Engineer: The target is a glutathione-dependent peroxiredoxin: MTIKVGDAIPSTTFKHMTSNGMQESSTDELFKGKKAVLFAVPGAFTPTCSAKHLPGFVTRAGEFKAKGYDIVCMAVNDAFVMDAWAKSADVGDTIIMLPDGNGTLTKAMGLEMDGSGYGMGHRSKRFAMVIEDGVVKALNVEAPGAFEVSSADAILDAI

The starting design is a 64-residue minibinder: RNWRKRLTLEELKEVAKEYFEKKDPKLYEFFVRGANSPEKFYIGLELFAPPDEFDKAAEEYLKR

Modelled complex:
Amino acid sequence: MTIKVGDAIPSTTFKHMTSNGMQESSTDELFKGKKAVLFAVPGAFTPTCSAKHLPGFVTRAGEFKAKGYDIVCMAVNDAFVMDAWAKSADVGDTIIMLPDGNGTLTKAMGLEMDGSGYGMGHRSKRFAMVIEDGVVKALNVEAPGAFEVSSADAILDAI
Amino acid sequence: RNWRKRLTLEELKEVAKEYFEKKDPKLYEFFVRGANSPEKFYIGLELFAPPDEFDKAAEEYLKR
Repeated sequence: MTIKVGDAIPSTTFKHMTSNGMQESSTDELFKGKKAVLFAVPGAFTPTCSAKHLPGFVTRAGEFKAKGYDIVCMAVNDAFVMDAWAKSADVGDTIIMLPDGNGTLTKAMGLEMDGSGYGMGHRSKRFAMVIEDGVVKALNVEAPGAFEVSSADAILDAI
Repeated sequence: RNWRKRLTLEELKEVAKEYFEKKDPKLYEFFVRGANSPEKFYIGLELFAPPDEFDKAAEEYLKR
């Protein structure tokens, strides 16, 4: 069903763009033995995602790093789209992109949003979570159209 | 939020008309076509509208 505090992040693989081209990685590589915040958006380049959610984490990235947390951004978009979006927002090395292009991780977590009525297929709900050693420690999920609990400001209260 | 519980789909579409139609009539038509339930209406907001701007329009509508 829907992932909850205390659950392990599902073991999945994904493709992402690197300086050496498209490569495969896994949620185990991202999260096991690590402290991280994972935030997710319904789509790269969409209004709130580009205007507020991603920039908020870029602005506050130093505070996460000071506490030992990586920042990971997920969307149901392919690696080409996520790479272009990261570059457009000048994220540099402050935020790790997780292109969930097949929606596999999103579905396994039970956090899908049905954008098919707008030609966008099945996407992710907007959320932020704290993950330590692959285990969910906090989870803040937005109601559709809201941006209240998943911002960098809001999730900093949970670390 | 407060307006989410207090506005019917018909009222939500009326707020969307006042908010979107002046700014982008083509986006308004596309949005309304996809918004055949309150749930789908909110997904459309997620995808196409900054939440602050619509929140303000909806709260103003409720004051009438």

How does it sit?

Analyst: All structures and effects on binding here are computed predictions, plausible guesses rather than measurements. The binder leans mainly on helix 4. Its Ile43 and Leu47 rest on target Met113 and Tyr118, its Glu46 pairs with target Arg126, and its Tyr42 covers target Pro144. Helix 3 also meets target Tyr118, helix 1 reaches the target's Pro144 loop, and helix 5 touches target Thr48 and Lys52.

Engineer: Each trial is compared with the best design so far, the reference. What about binder Arg1 to Leu, at a loop position that grazes target Glu148?

Analyst: The modelled interface is about unchanged, so Arg1 stays. Leucine finds no lasting contact, and the arginine probably contributes little in this design.

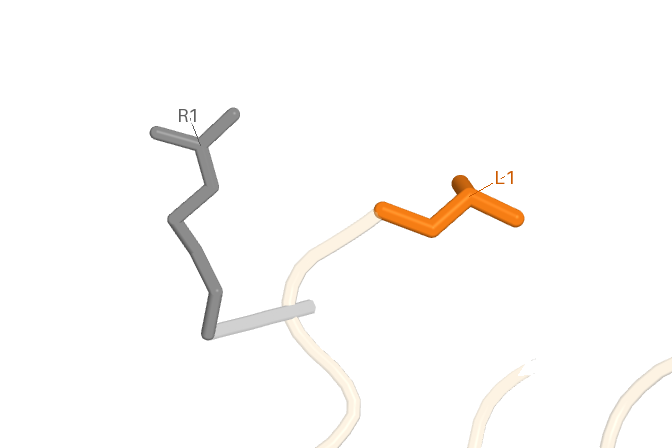
Binder Arg1 to Leu, the old binder overlaid on the new pose, with the old side chain gray and the new orange; target residues, otherwise blue, are too distant to appear. Dashes in these pictures mark polar contacts in a single prediction; the text follows the consensus of the predictions, so the two can differ.

Engineer: And Glu46 to Leu in binder helix 4? The glutamate touches target Pro42, Met113 and Gly145, salt-bridges to Arg126 and hydrogen-bonds to the Gly145 backbone.

Analyst: That is predicted to bind worse and is dropped. The binder cannot be placed reliably, plausibly because leucine can make neither polar link.

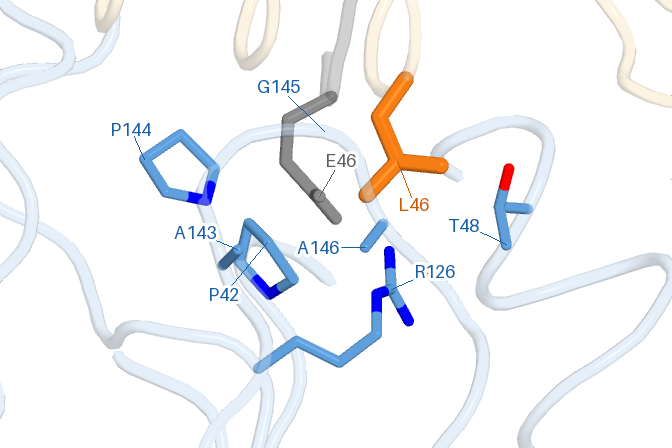
Binder Glu46 to Leu, near target Pro42, Arg126 and Gly145.

Engineer: Binder Tyr42, in the same helix, lies against target Pro144. What does Tyr42 to Asp do?

Analyst: The modelled interface deteriorates, so tyrosine remains. The pose becomes uncertain. Aromatic rings stack well on proline, and a short, charged side chain probably cannot substitute.

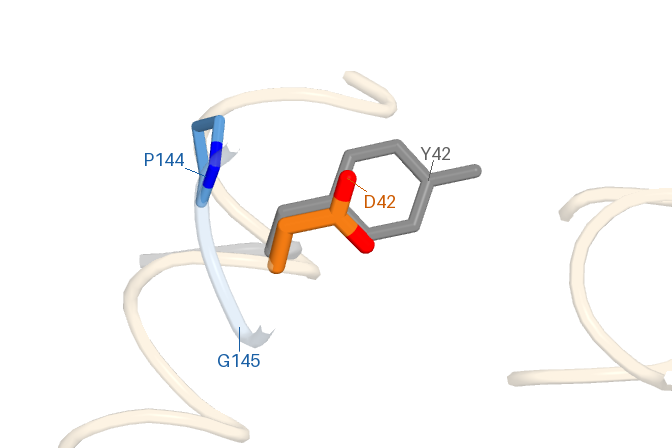
Binder Tyr42 to Asp, beside target Pro144 and Gly145.

Engineer: What about binder Leu47 to Phe, where helix 4 meets target Met113, Tyr118 and Met120?

Analyst: It is predicted to bind better and becomes the reference. The ring leaves target Tyr118, keeps both methionines and adds Pro42, Gly115 and Arg123, probably filling this largely nonpolar patch more fully. The backbones of binder Gly34 and Ala35 also gain hydrogen bonds to target Tyr118, and binder Pro50 meets target Pro47.

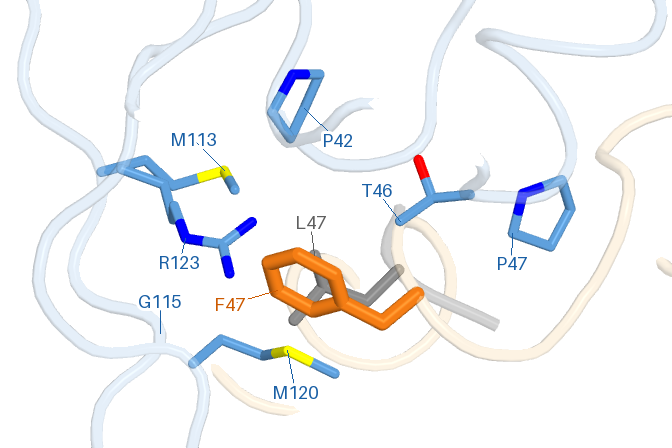
Binder Leu47 to Phe, among target Pro42, Met113, Met120 and Arg123.

Engineer: Binder Glu46 still links target Arg126 and Gly145. How does Glu46 to Met fare?

Analyst: Predicted binding is worse, and the edit is set aside. No dependable pose emerges. Methionine is similarly long and flexible but uncharged, which suggests that the carboxylate matters.

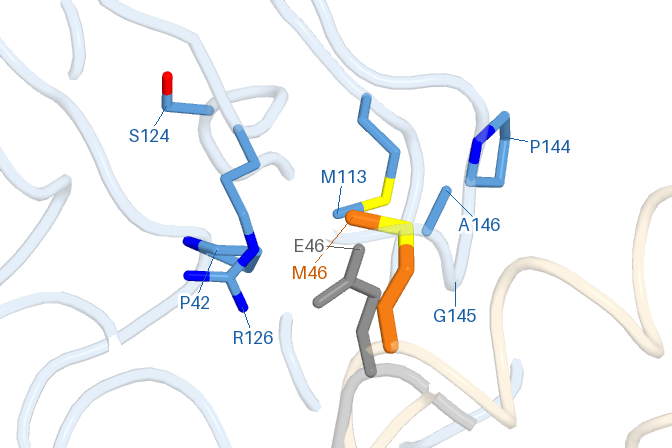
Binder Glu46 to Met, near target Met113, Arg126 and Gly145.

Engineer: Pro51 opens binder helix 5 and rests on target Thr48. What follows from Pro51 to Ala?

Analyst: The modelled interface improves, and Ala51 is carried forward. Its backbone hydrogen-bonds to target Thr48. Alanine has the amide hydrogen that proline lacks, which may explain the gain.

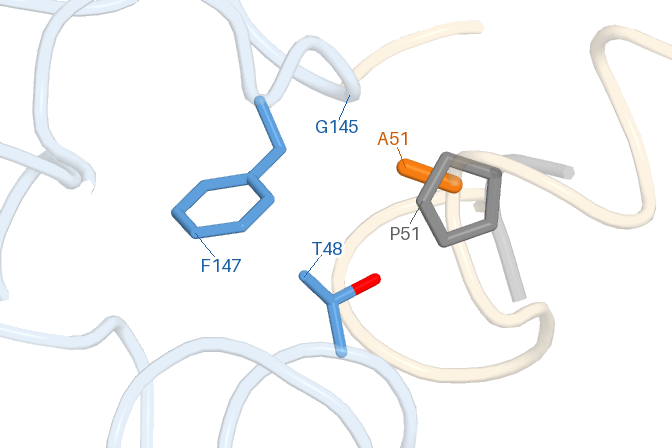
Binder Pro51 to Ala, with target Thr48, Gly145 and Phe147.

Engineer: And binder Glu46 to Asp? The glutamate now touches target Pro144 as well as its earlier partners.

Analyst: Predicted binding is about level, so the reference keeps Glu46. Aspartate holds both polar links, to target Arg126 and Gly145, but no longer lies against Pro144 and Gly145. Binder Tyr42 gains a hydrogen bond to target Gly145, backbone to backbone. Charge seems to count for more than length.

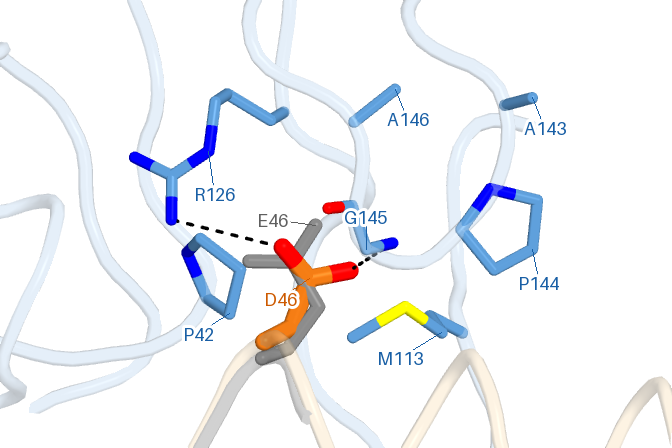
Binder Glu46 to Asp, with target Arg126, Pro144 and Gly145.

Engineer: What about binder Tyr42 to Gln, replacing the ring on target Pro144?

Analyst: It is predicted to bind worse and is not kept. Glutamine still reaches target Pro144, but presumably offers a poorer surface than a broad, flat ring.

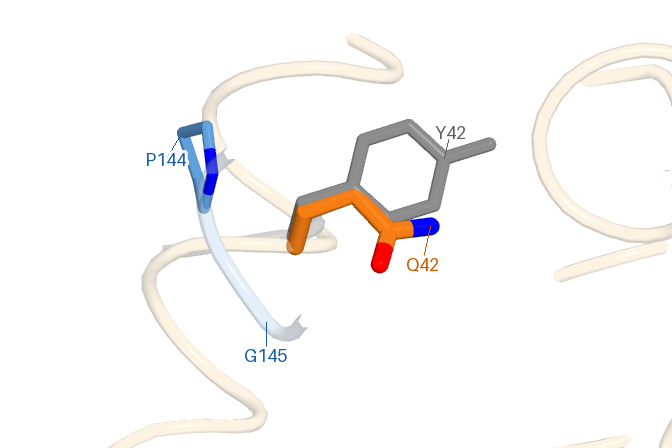
Binder Tyr42 to Gln, beside target Pro144 and Gly145.

Engineer: Binder Phe47 sits among target Pro42, Met113, Gly115, Met120 and Arg123. What happens with Phe47 to Ser?

Analyst: The modelled interface deteriorates sharply, and Phe47 stays. The binder's placement becomes doubtful. A small polar serine probably leaves this patch unfilled, removing a hydrophobic anchor.

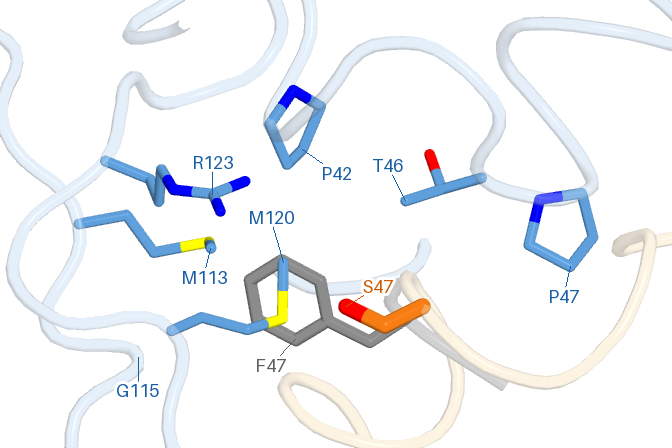
Binder Phe47 to Ser, among target Pro42, Met113, Met120 and Arg123.

Engineer: In binder helix 1, Arg4 hydrogen-bonds to the backbone of target Pro144 and Gly145. How about Arg4 to Leu?

Analyst: Binding is predicted to be worse, so arginine is retained. Leucine has no stable contact with the target, likely because it lacks both the reach and the hydrogen-bond donors.

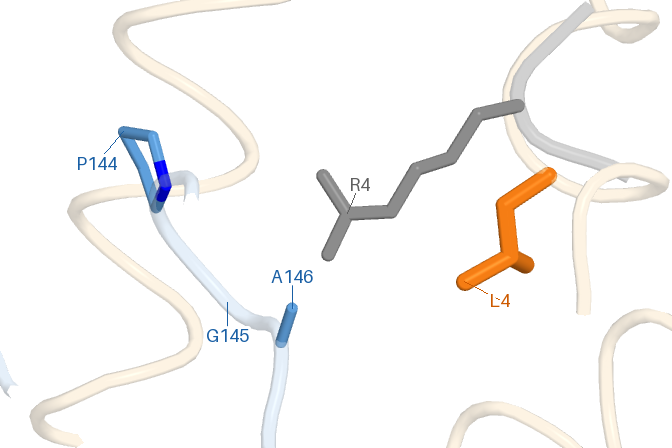
Binder Arg4 to Leu, near target Pro144, Gly145 and Ala146.

Engineer: Take Lys40 to Gly together with Glu46 to Asp, both in binder helix 4. The lysine's backbone bonds to target Tyr118, and the glutamate holds target Arg126 and Gly145.

Analyst: The pair is predicted to bind far worse and is discarded. There is no trustworthy pose to inspect. Since Asp46 alone changes little, suspicion falls on glycine loosening the helix, or on the combination.

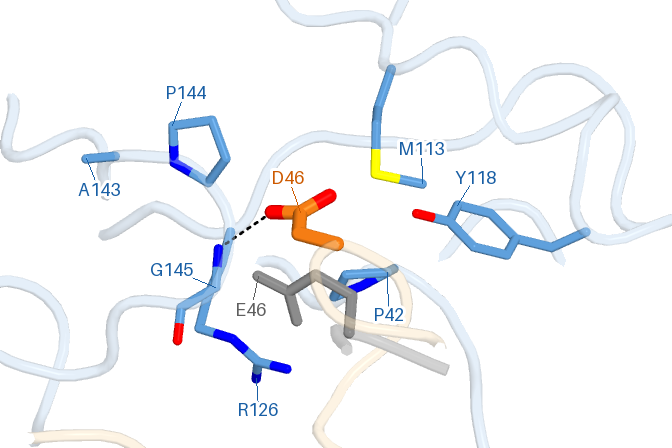
Binder Glu46 to Asp, from the paired edit, with target Tyr118, Arg126 and Gly145.

Engineer: Ala49, in a binder loop, only brushes target Pro47 and Thr48. What does Ala49 to Ile give?

Analyst: The modelled interface improves, and Ile49 joins the reference. Its own contact remains marginal. Binder Leu45 now meets target Gly145, while binder Arg4 loses its bond to that glycine and binder Asp52 its packing against target Lys52. These contacts do not clearly explain the gain.

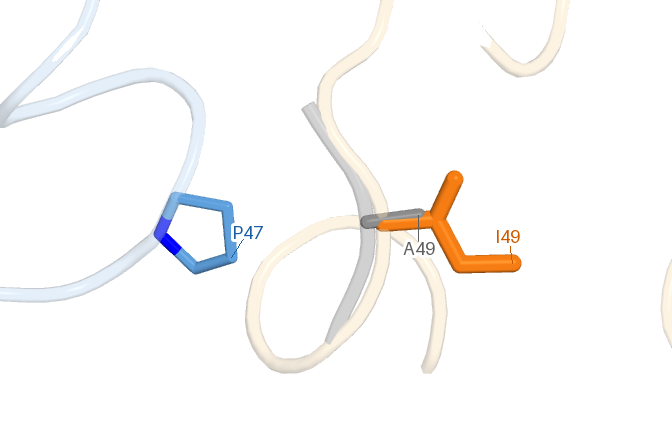
Binder Ala49 to Ile, beside target Pro47.

Engineer: What about binder Lys40 to Ala with Pro50 to Asp? The lysine's backbone bonds to target Tyr118, and the loop proline rests on target Pro47.

Analyst: Predicted binding hardly moves, so neither is adopted. Binder Ala40 keeps the backbone bond, and Asp50 trades target Pro47 for a salt bridge to target Lys52. Binder Glu46, Phe48 and Ile49 gain contacts with target Pro144, Met120 and Thr48, respectively. Gains and losses may cancel, but the two edits cannot be separated.

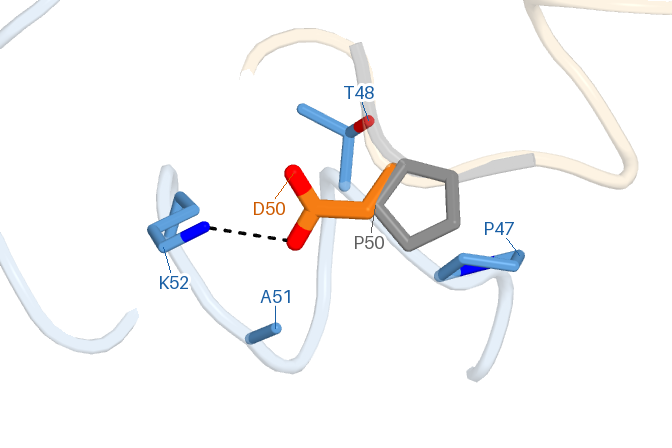
Binder Pro50 to Asp, with target Pro47, Thr48 and Lys52.

Engineer: And binder Glu46 to Asp with Pro50 to Glu? That changes the acid facing target Arg126 and the proline on target Pro47.

Analyst: This pair is predicted to bind better, and both enter the reference. Binder Asp46 keeps the polar links, while Glu50 touches target Pro47 and salt-bridges to target Lys52. Binder Arg1 pairs with target Glu148, binder Tyr42 gains the backbone bond to target Gly145, and binder Phe48 reaches target Met120. Glutamate's length may allow packing and charge pairing at once, though neither edit is isolated on this reference.

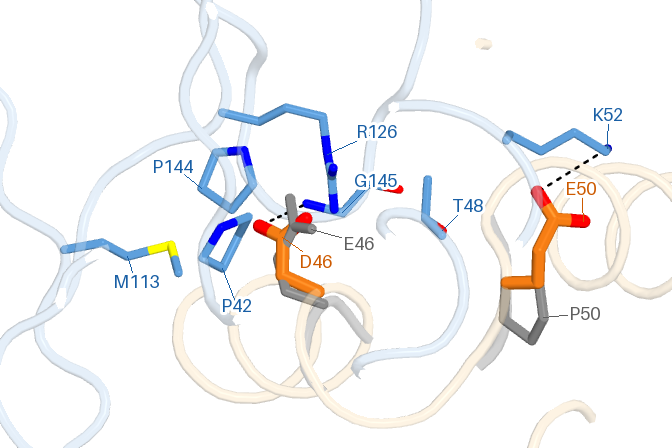
Binder Glu46 to Asp and Pro50 to Glu, with target Lys52, Arg126 and Gly145.

Engineer: With binder Glu50 against target Pro47 and Lys52, what does Glu50 to Leu do?

Analyst: The modelled interface deteriorates, so Glu50 stays. Leucine touches target Pro47, Thr48 and Lys52, but the extra packing apparently does not repay the lost salt bridge.

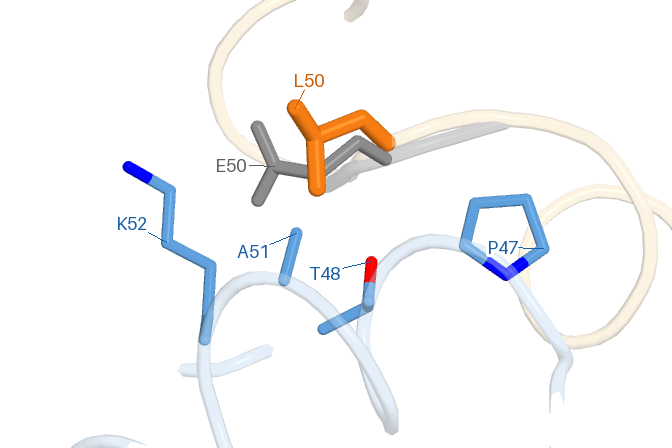
Binder Glu50 to Leu, with target Pro47, Thr48 and Lys52.

Engineer: Binder Ala35 is a loop residue whose backbone bonds to target Tyr118. How does Ala35 to Arg compare?

Analyst: It is predicted to bind worse and is left out. Arginine touches and hydrogen-bonds to target Gly117 and Tyr118, and binder Phe31 gains a backbone bond to that tyrosine. However, binder Gly34 and Lys40 lose theirs, and binder Tyr42 loses its bond to target Gly145. The bulky side chain may disturb the close backbone fit.

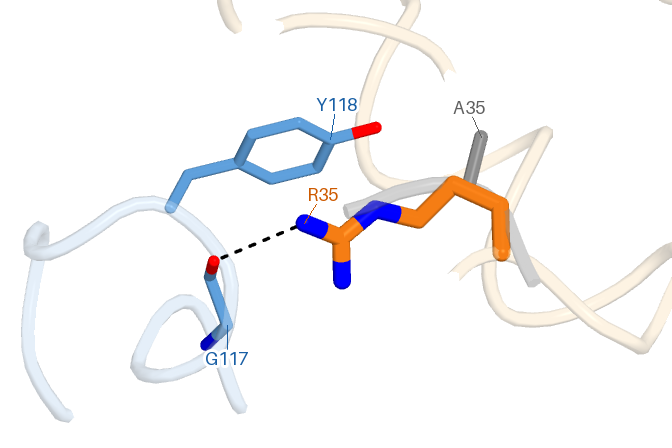
Binder Ala35 to Arg, beside target Gly117 and Tyr118.

Engineer: What about Phe30 to Tyr in binder helix 3, with Phe48 to His in helix 4? Both rings touch target Tyr118, and the second also touches target Met120.

Analyst: Together they are predicted to bind worse, so both phenylalanines remain. Binder Tyr30 adds a hydrogen bond to the backbone of target Tyr118, while binder His48 keeps that tyrosine but loses target Met120. Target Glu148 loses its bridge to binder Arg1 and has the like-charged binder Asp55 nearby. Reduced hydrophobic contact and repulsion may both contribute, and neither edit can be blamed alone.

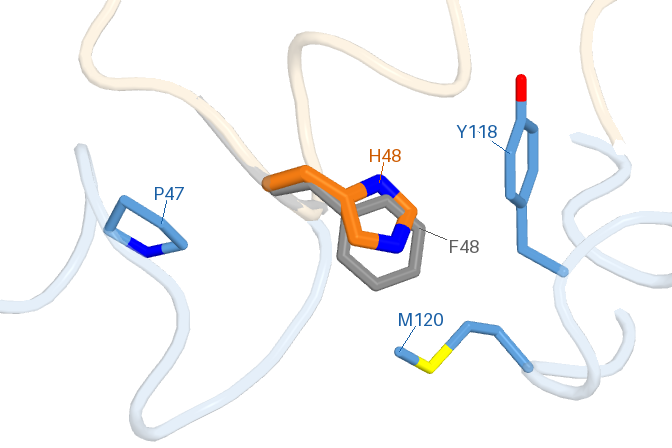
Binder Phe48 to His, with target Pro47, Tyr118 and Met120.

Engineer: Which design is best overall?

Analyst: The one carrying binder Glu46 to Asp, Leu47 to Phe, Ala49 to Ile, Pro50 to Glu and Pro51 to Ala. It is predicted to bind far better than the start, with a confidently modelled interface: RNWRKRLTLEELKEVAKEYFEKKDPKLYEFFVRGANSPEKFYIGLDFFIEADEFDKAAEEYLKR

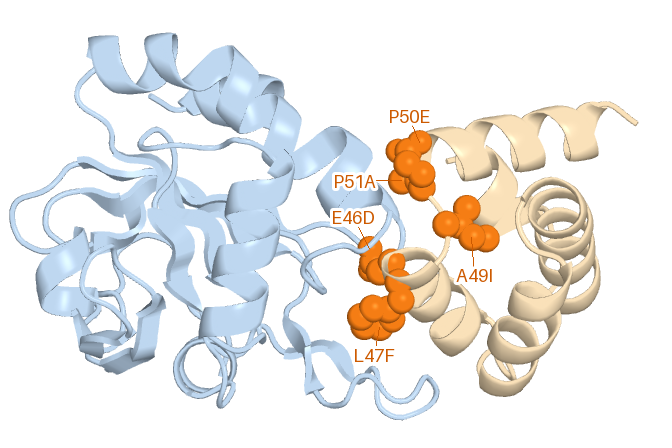
The whole final complex, with the target pale blue, the binder pale orange and side chains that differ from the start as orange spheres.

Engineer: So what does this target want from a binder?

Analyst: The predictions favor a helix presenting phenylalanine at binder position 47 to the patch around target Met113 and Met120, an acid of either length at 46 for target Arg126 and Gly145, and an aromatic ring at 42 for target Pro144. Around that core, they favor binder Arg4 bonding to the backbone of target Pro144, binder Glu50 and Asp52 pairing with target Lys52, and binder Ala51 offering its backbone to target Thr48. Binder Ile49 helps for unclear reasons. Target Tyr118 is held by binder Phe30, Ile43 and Phe48 and by backbone bonds from positions 34, 35 and 40.

On the binder, the predictions disfavor nonpolar replacements for the acids at 46 and 50 or for Arg4, smaller polar residues at 42 or 47, and a bulky arginine at 35. Glycine at 40 is probably also to be avoided, as is Tyr30 combined with His48.